The target is a CBS domain protein from Actinomycetes. The site lies mainly along a helix bearing both acidic and hydrophobic side chains, together with a second helix and nearby loops.

Target sequence: MTEQPATLLPPDPAVVGRTLAGRTVADAMLHHPKVHDHTVSVAELQDLFLNVHVHAALIVDPARRLLTIVERADLTSAAPSPAHALGRLDGRTTHPTADLVEVWGLMVDQGRRRLAVVDDSGTLLGLLALKRSRLGFCSDAGVLARRRERRGEQPSA

The binder is a nanobody, whose three variable loops are CDR1, CDR2 and CDR3.

Starting sequence: QVQLVESGGGLVQAGGSLRLSCAASGSISKIYTMGWYRQAPGKQREVVATSLRGGTTWYADSVKGRFTISRDNDKNTVDLQMNNLKPEDTADYYCRALVRLLSGEIEWYWGQGTQVTVSS

Predicted complex (target, then binder):
Amino acid sequence: MTEQPATLLPPDPAVVGRTLAGRTVADAMLHHPKVHDHTVSVAELQDLFLNVHVHAALIVDPARRLLTIVERADLTSAAPSPAHALGRLDGRTTHPTADLVEVWGLMVDQGRRRLAVVDDSGTLLGLLALKRSRLGFCSDAGVLARRRERRGEQPSA
Amino acid sequence: QVQLVESGGGLVQAGGSLRLSCAASGSISKIYTMGWYRQAPGKQREVVATSLRGGTTWYADSVKGRFTISRDNDKNTVDLQMNNLKPEDTADYYCRALVRLLSGEIEWYWGQGTQVTVSS
């Protein structure tokens, strides 16, 4: 049986409206996404992205300021650059006070599953993670439940 | 019921400019996102530019620096200023909005489209 993935069909905004209206990004973000410090190697990120469910790697400085977000397409087998020099912030971040329905609409339209949540100083506050169904966002509680089933994996970006 | 009406399409020579406009009317409580999509013959519809209510904008890489989206929340309009047009910008351009109706329901709406043709 061949199923068309939910990501190819527009999700029903009525479901989203009943659950997301009146909320901000901060109300729905994951608070403890996996991060990498600036010393992470390209090889380590390549290994990370062998997991097809990992969408992005968040690279931070010691003050937890977000330096860059590396997505699978940013990696090449011939890239000599340090990993923190790859990726970009533009189009990959959102603010904790942003309207959640608006950001949901943007993510659905762009086919984007992850946005890093940063404040005005660039400090990483969390990760907004759209479910595969696109009808809602992954929660800290849901991640914790999946970690118990999978023996303790941290949420990946 | 909500209706989106586009205007401003037409024929223009490469290097030229056009300004598209979209007006939303009907039983609108609030418009969340408004944006522009395009579909060239034989291709899938793609997002061109999006404007959030608070002024945040997003652009496809192929149009950055050439196109500017602007929005008037009081008039429920969104415009797309298209500069330095190229033949590959030829497409039907569609307005799209995520709308909260007066009923409280949230719905996506599409306009009927406006044709842009860029000749070389």
């Amino acid at each position: 049986m061949t199923e068309q993935p939910a990501t190819l069909l527009p999700p029903d905004p009525a479901v989203v409206g009943r659950t997301l209206a009146g909320r901000t990004v901060a109300d729905a973000m994951l608070h403890h996404p996996k991060v990498h410090d600036h010393t992470v190697s390209v090889a380590e990120l390549q290994d990370l992205f062998l997991n097809v469910h990992v969408h992005a790697a968040l690279i931070v400085d010691p003050a937890r300021r977000l330096l860059t977000i590396v997505e699978r397409a940013d990696l090449t087998s011939a890239a000599p650059s340090p990993a923190h020099a790859l990726g970009r912030l533009d189009g990959r971040t959102t603010h904790p006070t942003a309207d959640l329905v608006e950001v949901w609409g943007l993510m659905v339209d762009q086919g984007r599953r992850r946005l890093a949540v940063v404040d005005d100083s660039g400090t990483l506050l969390g990760l907004l993670a759209l479910k595969r169904s696109r009808l809602g966002f992954c929660s800290d509680a849901g991640v914790l439940a999946r970690r118990r089933e999978r023996r303790g994996e941290q949420p990946s970006a | 019921q909500v209706q989106l009406v586009e205007s401003g399409g037409g024929l223009v020579q490469a290097g030229g400019s056009l300004r598209l406009s979209c007006a939303a009317s009907g039983s609108i409580s609030k418009i969340y996102t408004m944006g522009w999509y395009r579909q060239a013959p034989g291709k899938q519809r793609e997002v061109v530019a999006t404007s959030l209510r608070g002024g945040t904008t997003w652009y496809a890489d192929s149009v950055k620096g050439r196109f500017t989206i602007s929005r008037d929340n009081d008039k429920n309009t969104v415009d797309l200023q298209m500069n330095n047009l190229k033949p590959e910008d030829t497409a039907d351009y569609y307005c799209r909005a995520l709308v909260r109706l007066l009923s409280g329901e949230i719905e996506w709406y599409w306009g009927q489209g406006t044709q842009v043709t860029v000749s070389s």

All structures and outcomes here are predicted by a model, and none comes from an experiment. Numbering is sequential along each chain, without antibody conventions. Each round makes two binder mutations in the parent sequence, the best design so far, and is judged against it.

## Round 1: Y32K/I106S

Tyr32 in CDR1 rests on target Asp99, Val101 and Glu102, and Ile106 in CDR3 on target Gly17 and Val101. What happens when they become lysine and serine?

Result: The variant is far inferior by the score, with no reliable pose. Both mutations remove hydrophobic cover from target Val101, a plausible cause.

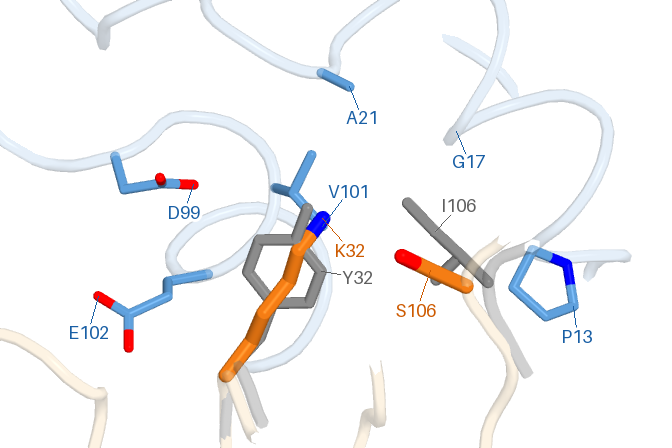
Y32K/I106S overlaid on the parent pose, with old side chains gray, new ones orange, and target residues, including Asp99, Val101 and Glu102, blue. Throughout, dashed lines are the polar contacts of just the one model drawn; only those that persist from model to model count as bonds in the text.

## Round 2: K30R/W58G

Lys30 in CDR1 forms a salt bridge with target Asp99, while Trp58 in CDR2 leans on target Gln110. How do arginine and glycine compare?

Result: This pair is superior by the score and becomes the parent sequence. Arg30 keeps the bridge, and the Gly58 backbone hydrogen-bonds to target Gln110. Binder Val47 now reaches target Asp109, though a few contacts elsewhere lapse. Removing the large ring may let the helix sit closer.

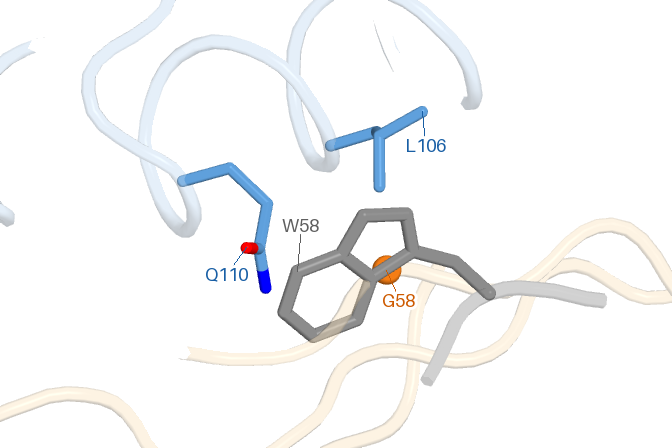
W58G beside target Leu106 and Gln110.

## Round 3: T50S/G58K

In CDR2, Thr50 touches target Leu106 and hydrogen-bonds to target Asp109 and Gln110; Gly58 also bonds to Gln110. What do serine and lysine do here?

Result: By the score, the design is far inferior, and the model cannot place it confidently. Serine lacks threonine's methyl group and lysine may crowd the helix, so either could be responsible.

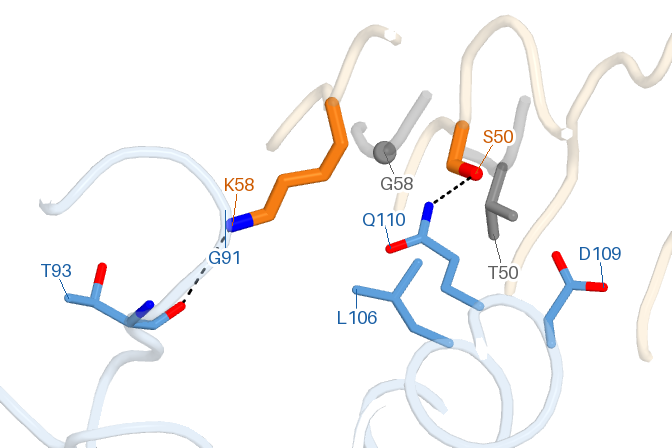
T50S/G58K near target Leu106, Asp109 and Gln110.

## Round 4: T57I/I106V

Thr57 in CDR2 has no lasting target contact, and binder Ile106 lies against target Gly17. Does enlarging one and trimming the other matter?

Result: The variant is superior by the score, and both mutations carry forward. Ile57 makes no steady contact either, while Val106 meets target Pro13 and Gly17. Binder Thr33 and Tyr59 each lose a hydrogen bond. Valine may fit this surface better, though its effect is not isolated.

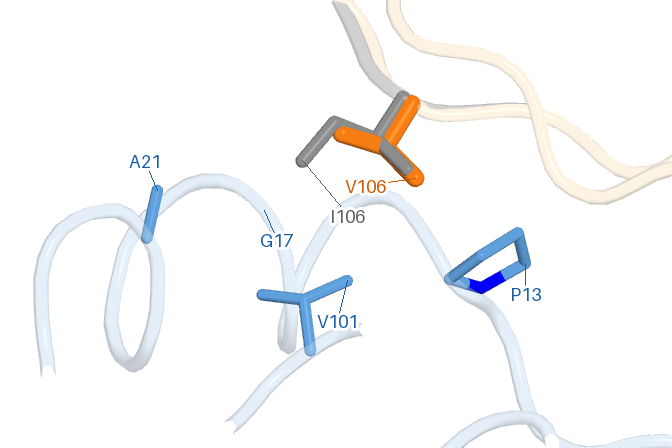
I106V among target Pro13, Gly17, Ala21 and Val101.

## Round 5: G54H/E105V

Gly54 in CDR2 only grazes target Glu102, and Glu105 in CDR3 has no steady partner. What follows from changing these peripheral positions?

Result: The score rates the pair inferior. Neither new residue holds a target contact, and binder Thr50 loses its hydrogen bond to target Asp109. The cost may be indirect, through loop shape.

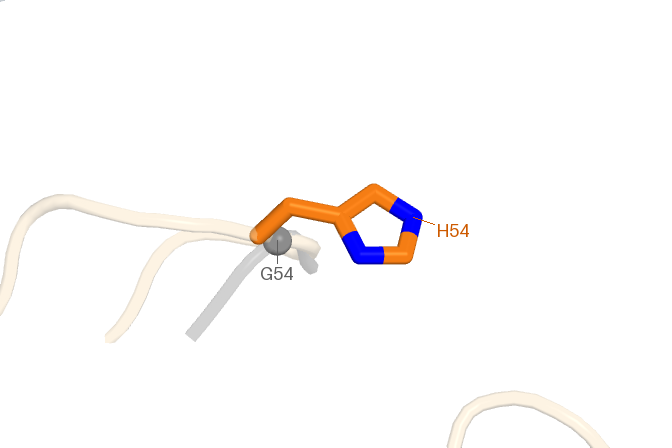
G54H, with no target residue near enough to draw.

## Round 6: L52S/R53F

In CDR2, Leu52 covers target Glu102, Val103 and Leu106, while Arg53 just brushes Glu102. How do serine and phenylalanine fare?

Result: The two designs are about level by the score, so the parent sequence stays. Ser52 hydrogen-bonds to target Glu102 and still touches Leu106; Phe53 contributes little contact. Gains nearby may offset the hydrogen bonds lost from binder Thr50 and Gly58.

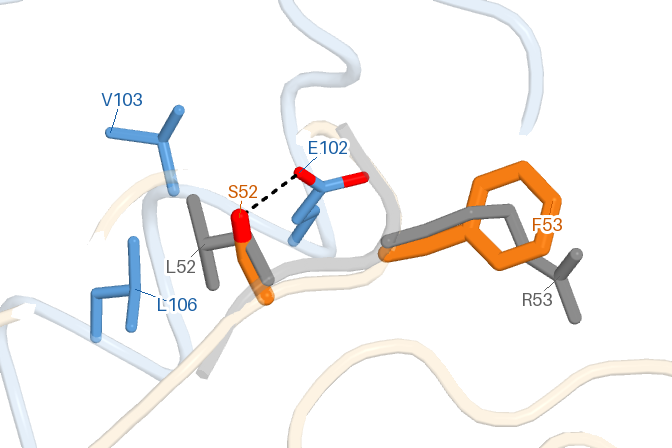
L52S/R53F beside target Glu102, Val103 and Leu106.

## Round 7: L98E/W108S

In CDR3, Leu98 and Trp108 both press on target Pro13 and Trp104, and the binder's tryptophan also reaches target Gly105, Val108 and Asp109. What if both turn polar?

Result: The design is far inferior by the score and adopts a different pose. Glu98 only skims target Val42 and Gln46, and Ser108 has no steady contact. The hydrophobic patch probably needs nonpolar partners.

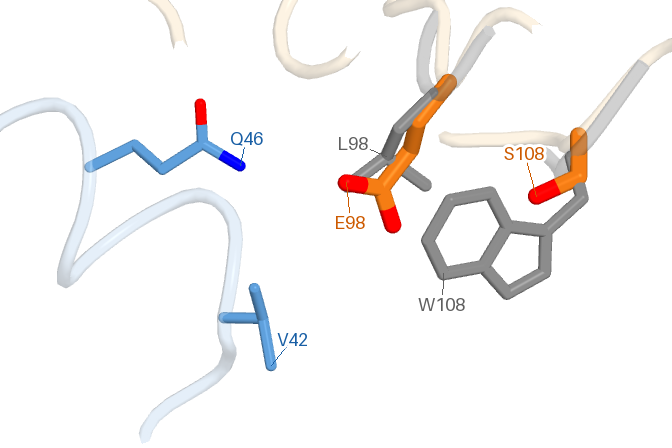
L98E/W108S with the two binders superimposed, near target Val42 and Gln46.

## Round 8: G58Y/E107F

Binder Gly58 bonds through its backbone to target Gln110, and Glu107 in CDR3 scarcely touches target Pro13. What do two aromatic rings bring?

Result: They leave the variant far inferior by the score. Tyr58 lies on target Gln110 and Phe107 on target Pro13, but the backbone bond disappears, as do contacts from binder Val47 and Thr50 to target Asp109. Tyrosine may prop the helix away.

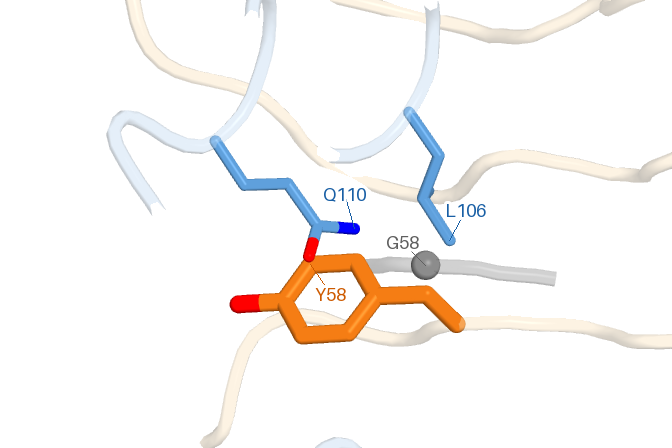
G58Y next to target Leu106 and Gln110.

## Round 9: R53F/L98R

Binder Arg53 sits at the fringe of target Glu102, and Leu98 against target Pro13 and Trp104. What comes of phenylalanine at the first and arginine at the second?

Result: Far inferior by the score, this variant has no dependable pose. Since round 6 tolerates Phe53, suspicion falls on Arg98, which would put a charge in a hydrophobic patch.

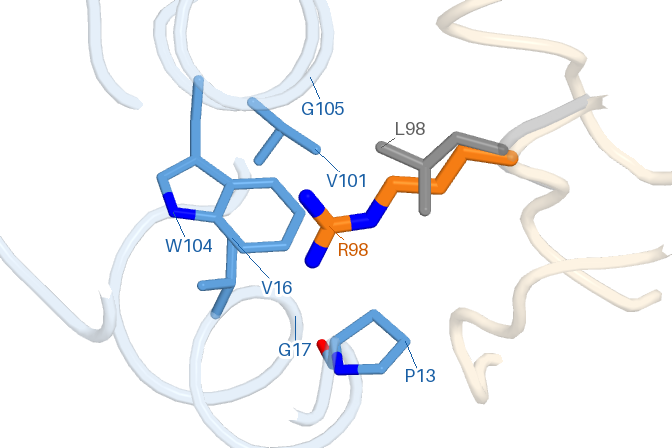
L98R overlaid on the parent pose, near target Pro13, Val101 and Trp104.

## Round 10: V106L/E107F

Binder Val106 contacts target Pro13 and Gly17, while Glu107 grazes Pro13. How does CDR3 respond to more hydrophobic bulk?

Result: The score marks this as far inferior. The new leucine trades target Gly17 for Val101, Phe107 hardly engages, and binder Thr50 loses its bond to target Asp109. Leucine may fit poorly, but Phe107, shared with round 8, is equally suspect.

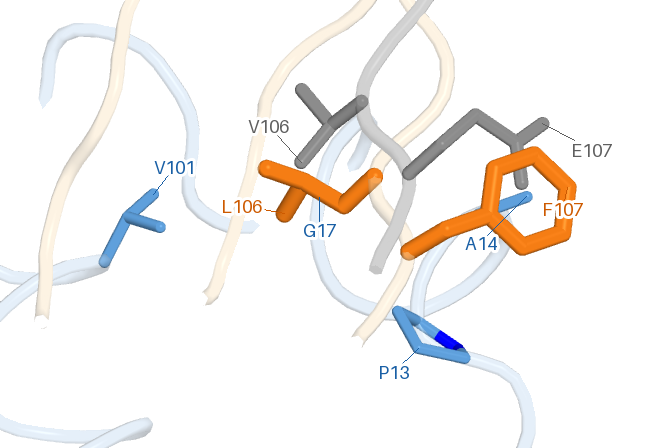
V106L/E107F near target Pro13, Ala14, Gly17 and Val101.

## Round 11: G58Y/V106I

Binder Gly58 hydrogen-bonds to target Gln110, and Val106 sits on target Pro13 and Gly17. How does tyrosine do when paired with the original isoleucine?

Result: The combination is far inferior by the score. Ile106 keeps valine's partners, while Tyr58 touches target Gly91 and Leu106. The same contacts with target Asp109 vanish as in round 8, pointing to the shared tyrosine.

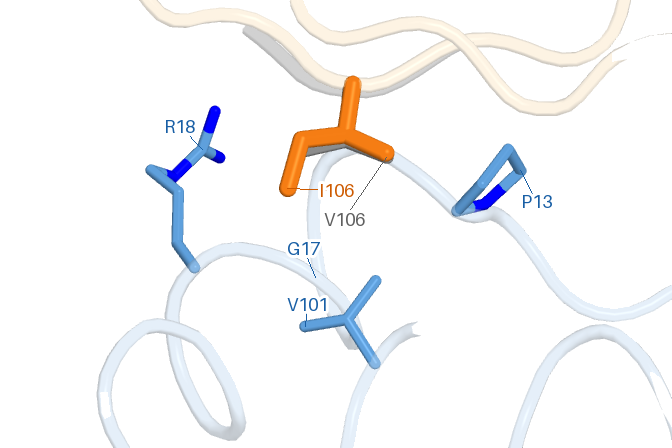
V106I beside target Pro13, Gly17, Arg18 and Val101.

## Round 12: Y32W/E107S

Binder Tyr32 spans target Asp99, Val101 and Glu102, and Glu107 lies at the edge of target Pro13. What is the effect of a larger ring and a smaller polar residue?

Result: By the score the variant is far inferior, and its placement is uncertain. Tryptophan may be too broad for tyrosine's niche, although losing Glu107 could also matter.

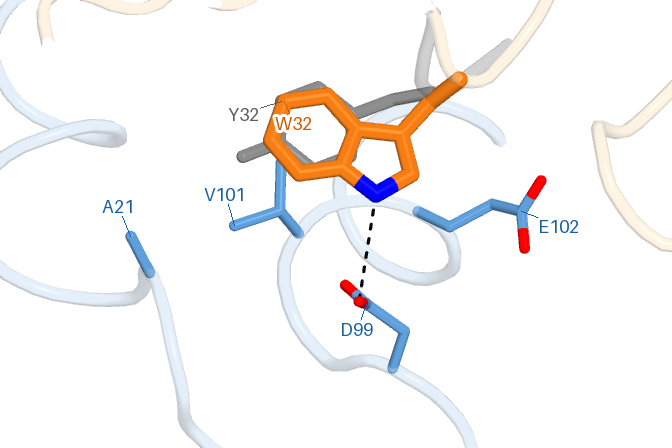
Y32W near target Asp99, Val101 and Glu102.

## Round 13: I31T/Y32G

In CDR1, Ile31 brushes target Glu102, and Tyr32 rests on target Asp99, Val101 and Glu102. What happens when both shrink?

Result: This design is far inferior by the score, with no trustworthy pose. Glycine removes the ring entirely and may loosen the loop; threonine's share is unknown.

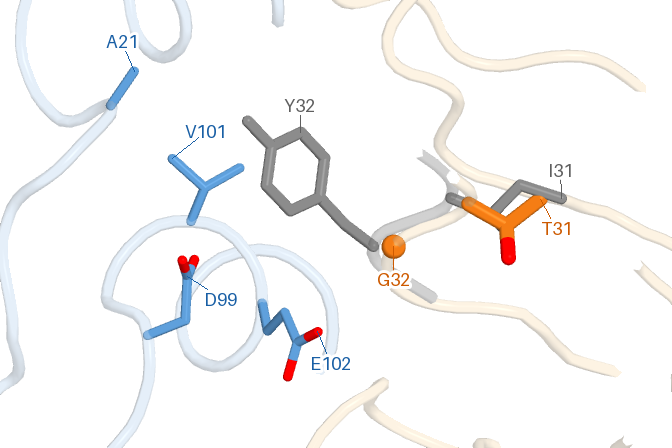
I31T/Y32G overlaid on the parent pose, near target Asp99, Val101 and Glu102.

## Round 14: Y32H/G58A

Binder Tyr32 covers target Asp99, Val101 and Glu102, and Gly58 bonds to target Gln110. How do the modest changes to histidine and alanine play out?

Result: The pair proves far inferior by the score, and no convincing pose emerges. Histidine may cover too little surface, or even a methyl group at binder position 58 may intrude.

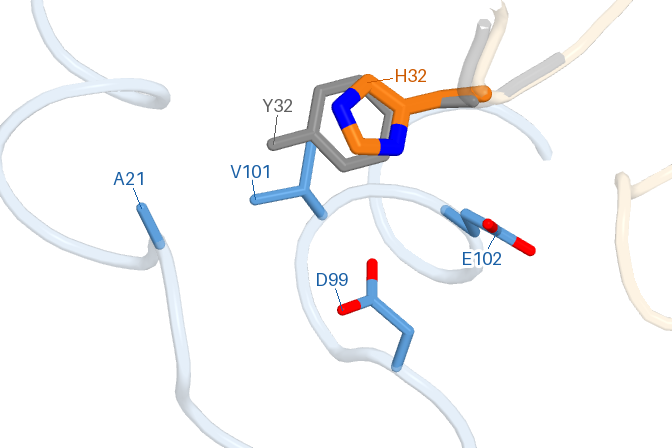
Y32H beside target Asp99, Val101 and Glu102.

## Round 15: I31G/Y59N

Ile31 in CDR1 and Tyr59 in CDR2 make only glancing contact, with target Glu102 and Gln110 respectively. Does their size matter?

Result: The variant is far inferior by the score. Both replacements keep those faint contacts, and binder Thr33 even regains a hydrogen bond to the backbone of target Glu102. The contacts do not explain the drop; the original side chains may support the binder's own structure.

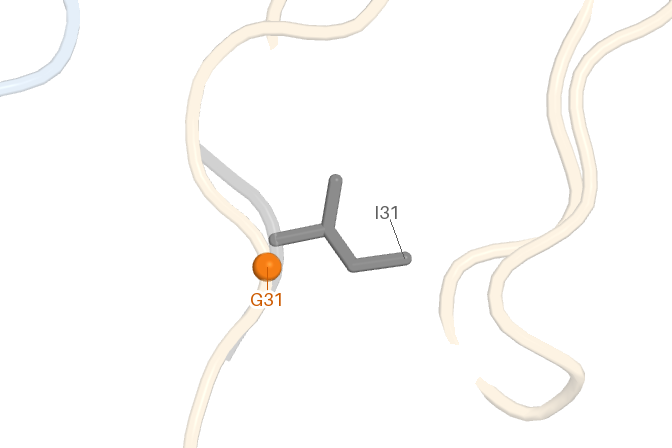
I31G, with no target residue within drawing range.

## Round 16: E105D/W108F

Binder Glu105 has no steady contact, whereas Trp108 touches target Pro13, Trp104, Gly105, Val108 and Asp109. What does making each smaller do?

Result: The score finds this design superior, and it becomes the parent sequence. Asp105 has no steady partner, and Phe108 keeps only target Pro13 and Trp104. The smaller ring may sit more comfortably, but the contacts alone do not explain the gain or assign it to either mutation.

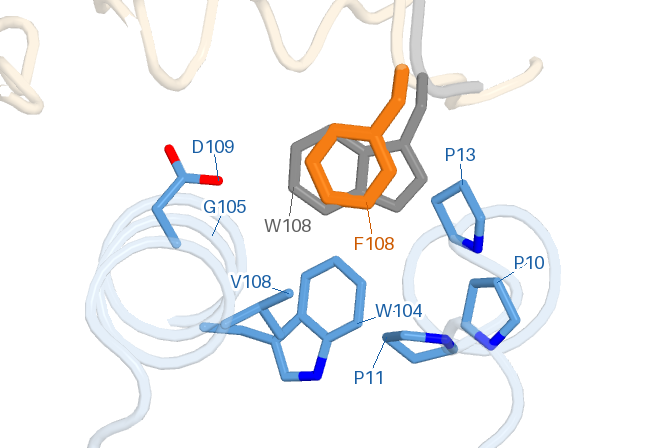
W108F among target Pro13, Trp104, Gly105, Val108 and Asp109.

## Round 17: G58R/F108Y

Binder Gly58 bonds to target Gln110, and Phe108 lies on target Pro13 and Trp104. Where do an arginine and an added hydroxyl lead?

Result: They give a design far inferior by the score. Tyr108 keeps the same partners, while Arg58 spreads over target Gly91, Leu106 and Gln110. Framework contacts suffer, including the salt bridge from binder Asp61 to target Arg88, which suggests crowding by the new arginine.

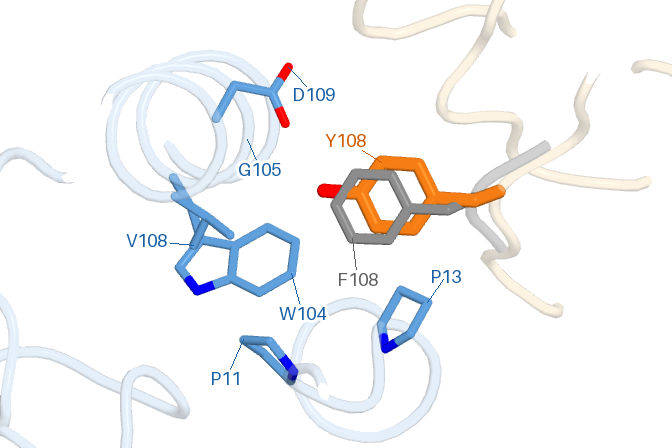
F108Y near target Pro13, Trp104 and Asp109.

## Round 18: R30K/G58W

Binder Arg30 now bridges target Asp99 and Glu102, and Gly58 bonds to target Gln110. How do the starting residues perform in this altered background?

Result: The reversion is inferior by the score, and the pose shifts. Lys30 holds no steady contact, Trp58 leans on target Gln110, and binder Val47 and Thr50 lose contacts with target Asp109. This supports the pair from round 2 without separating its members.

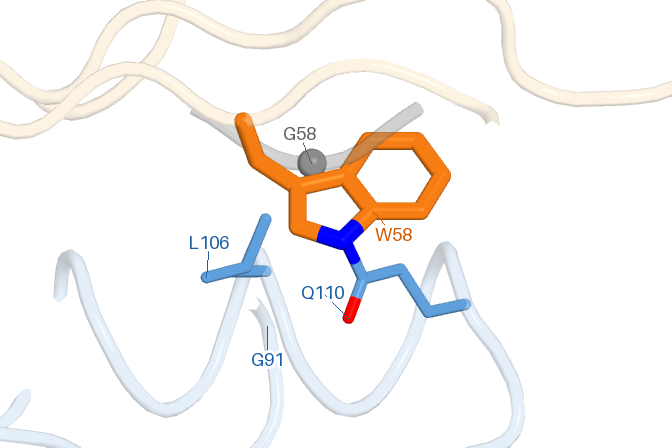
G58W beside target Gly91, Leu106 and Gln110.

## What the predictions favor

The best design comes from round 16 and carries K30R/T57I/W58G/E105D/I106V/W108F. It is far superior to the start by the score, with a confidently predicted interface.

Final sequence: QVQLVESGGGLVQAGGSLRLSCAASGSISRIYTMGWYRQAPGKQREVVATSLRGGTIGYADSVKGRFTISRDNDKNTVDLQMNNLKPEDTADYYCRALVRLLSGDVEFYWGQGTQVTVSS

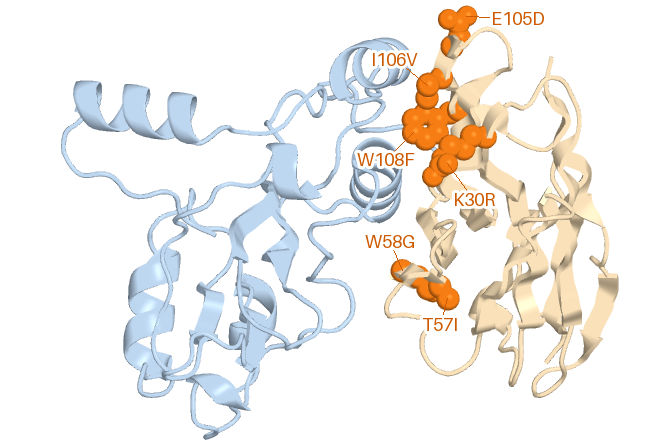
The whole final complex, with the target pale blue, the binder pale orange, and side chains that differ from the start as orange spheres.

The predictions favor compact nonpolar side chains in CDR3: Leu98 on target Trp104, Val106 on target Gly17, and Phe108 on target Pro13 and Trp104. In CDR1 they favor Arg30 against the acidic target pair Asp99 and Glu102, with Tyr32 covering target Val101.

Along the main helix, the preferred design offers polar partners. Binder Tyr37, Thr50 and Arg96 engage target Asp109, while Thr50 and the Gly58 backbone hydrogen-bond to target Gln110. Framework Asp61 and Lys64 form salt bridges with target Arg88 and Asp90. Binder positions 52 and 53 appear more forgiving.

Because mutations come in pairs, single-residue lessons remain inferences. The pattern argues against charge at binder position 98, replacing Tyr32, and adding a side chain at position 58. It also urges caution with Ile31, Tyr59 and Glu107, since variants that change them fare poorly despite their slight contact with the target.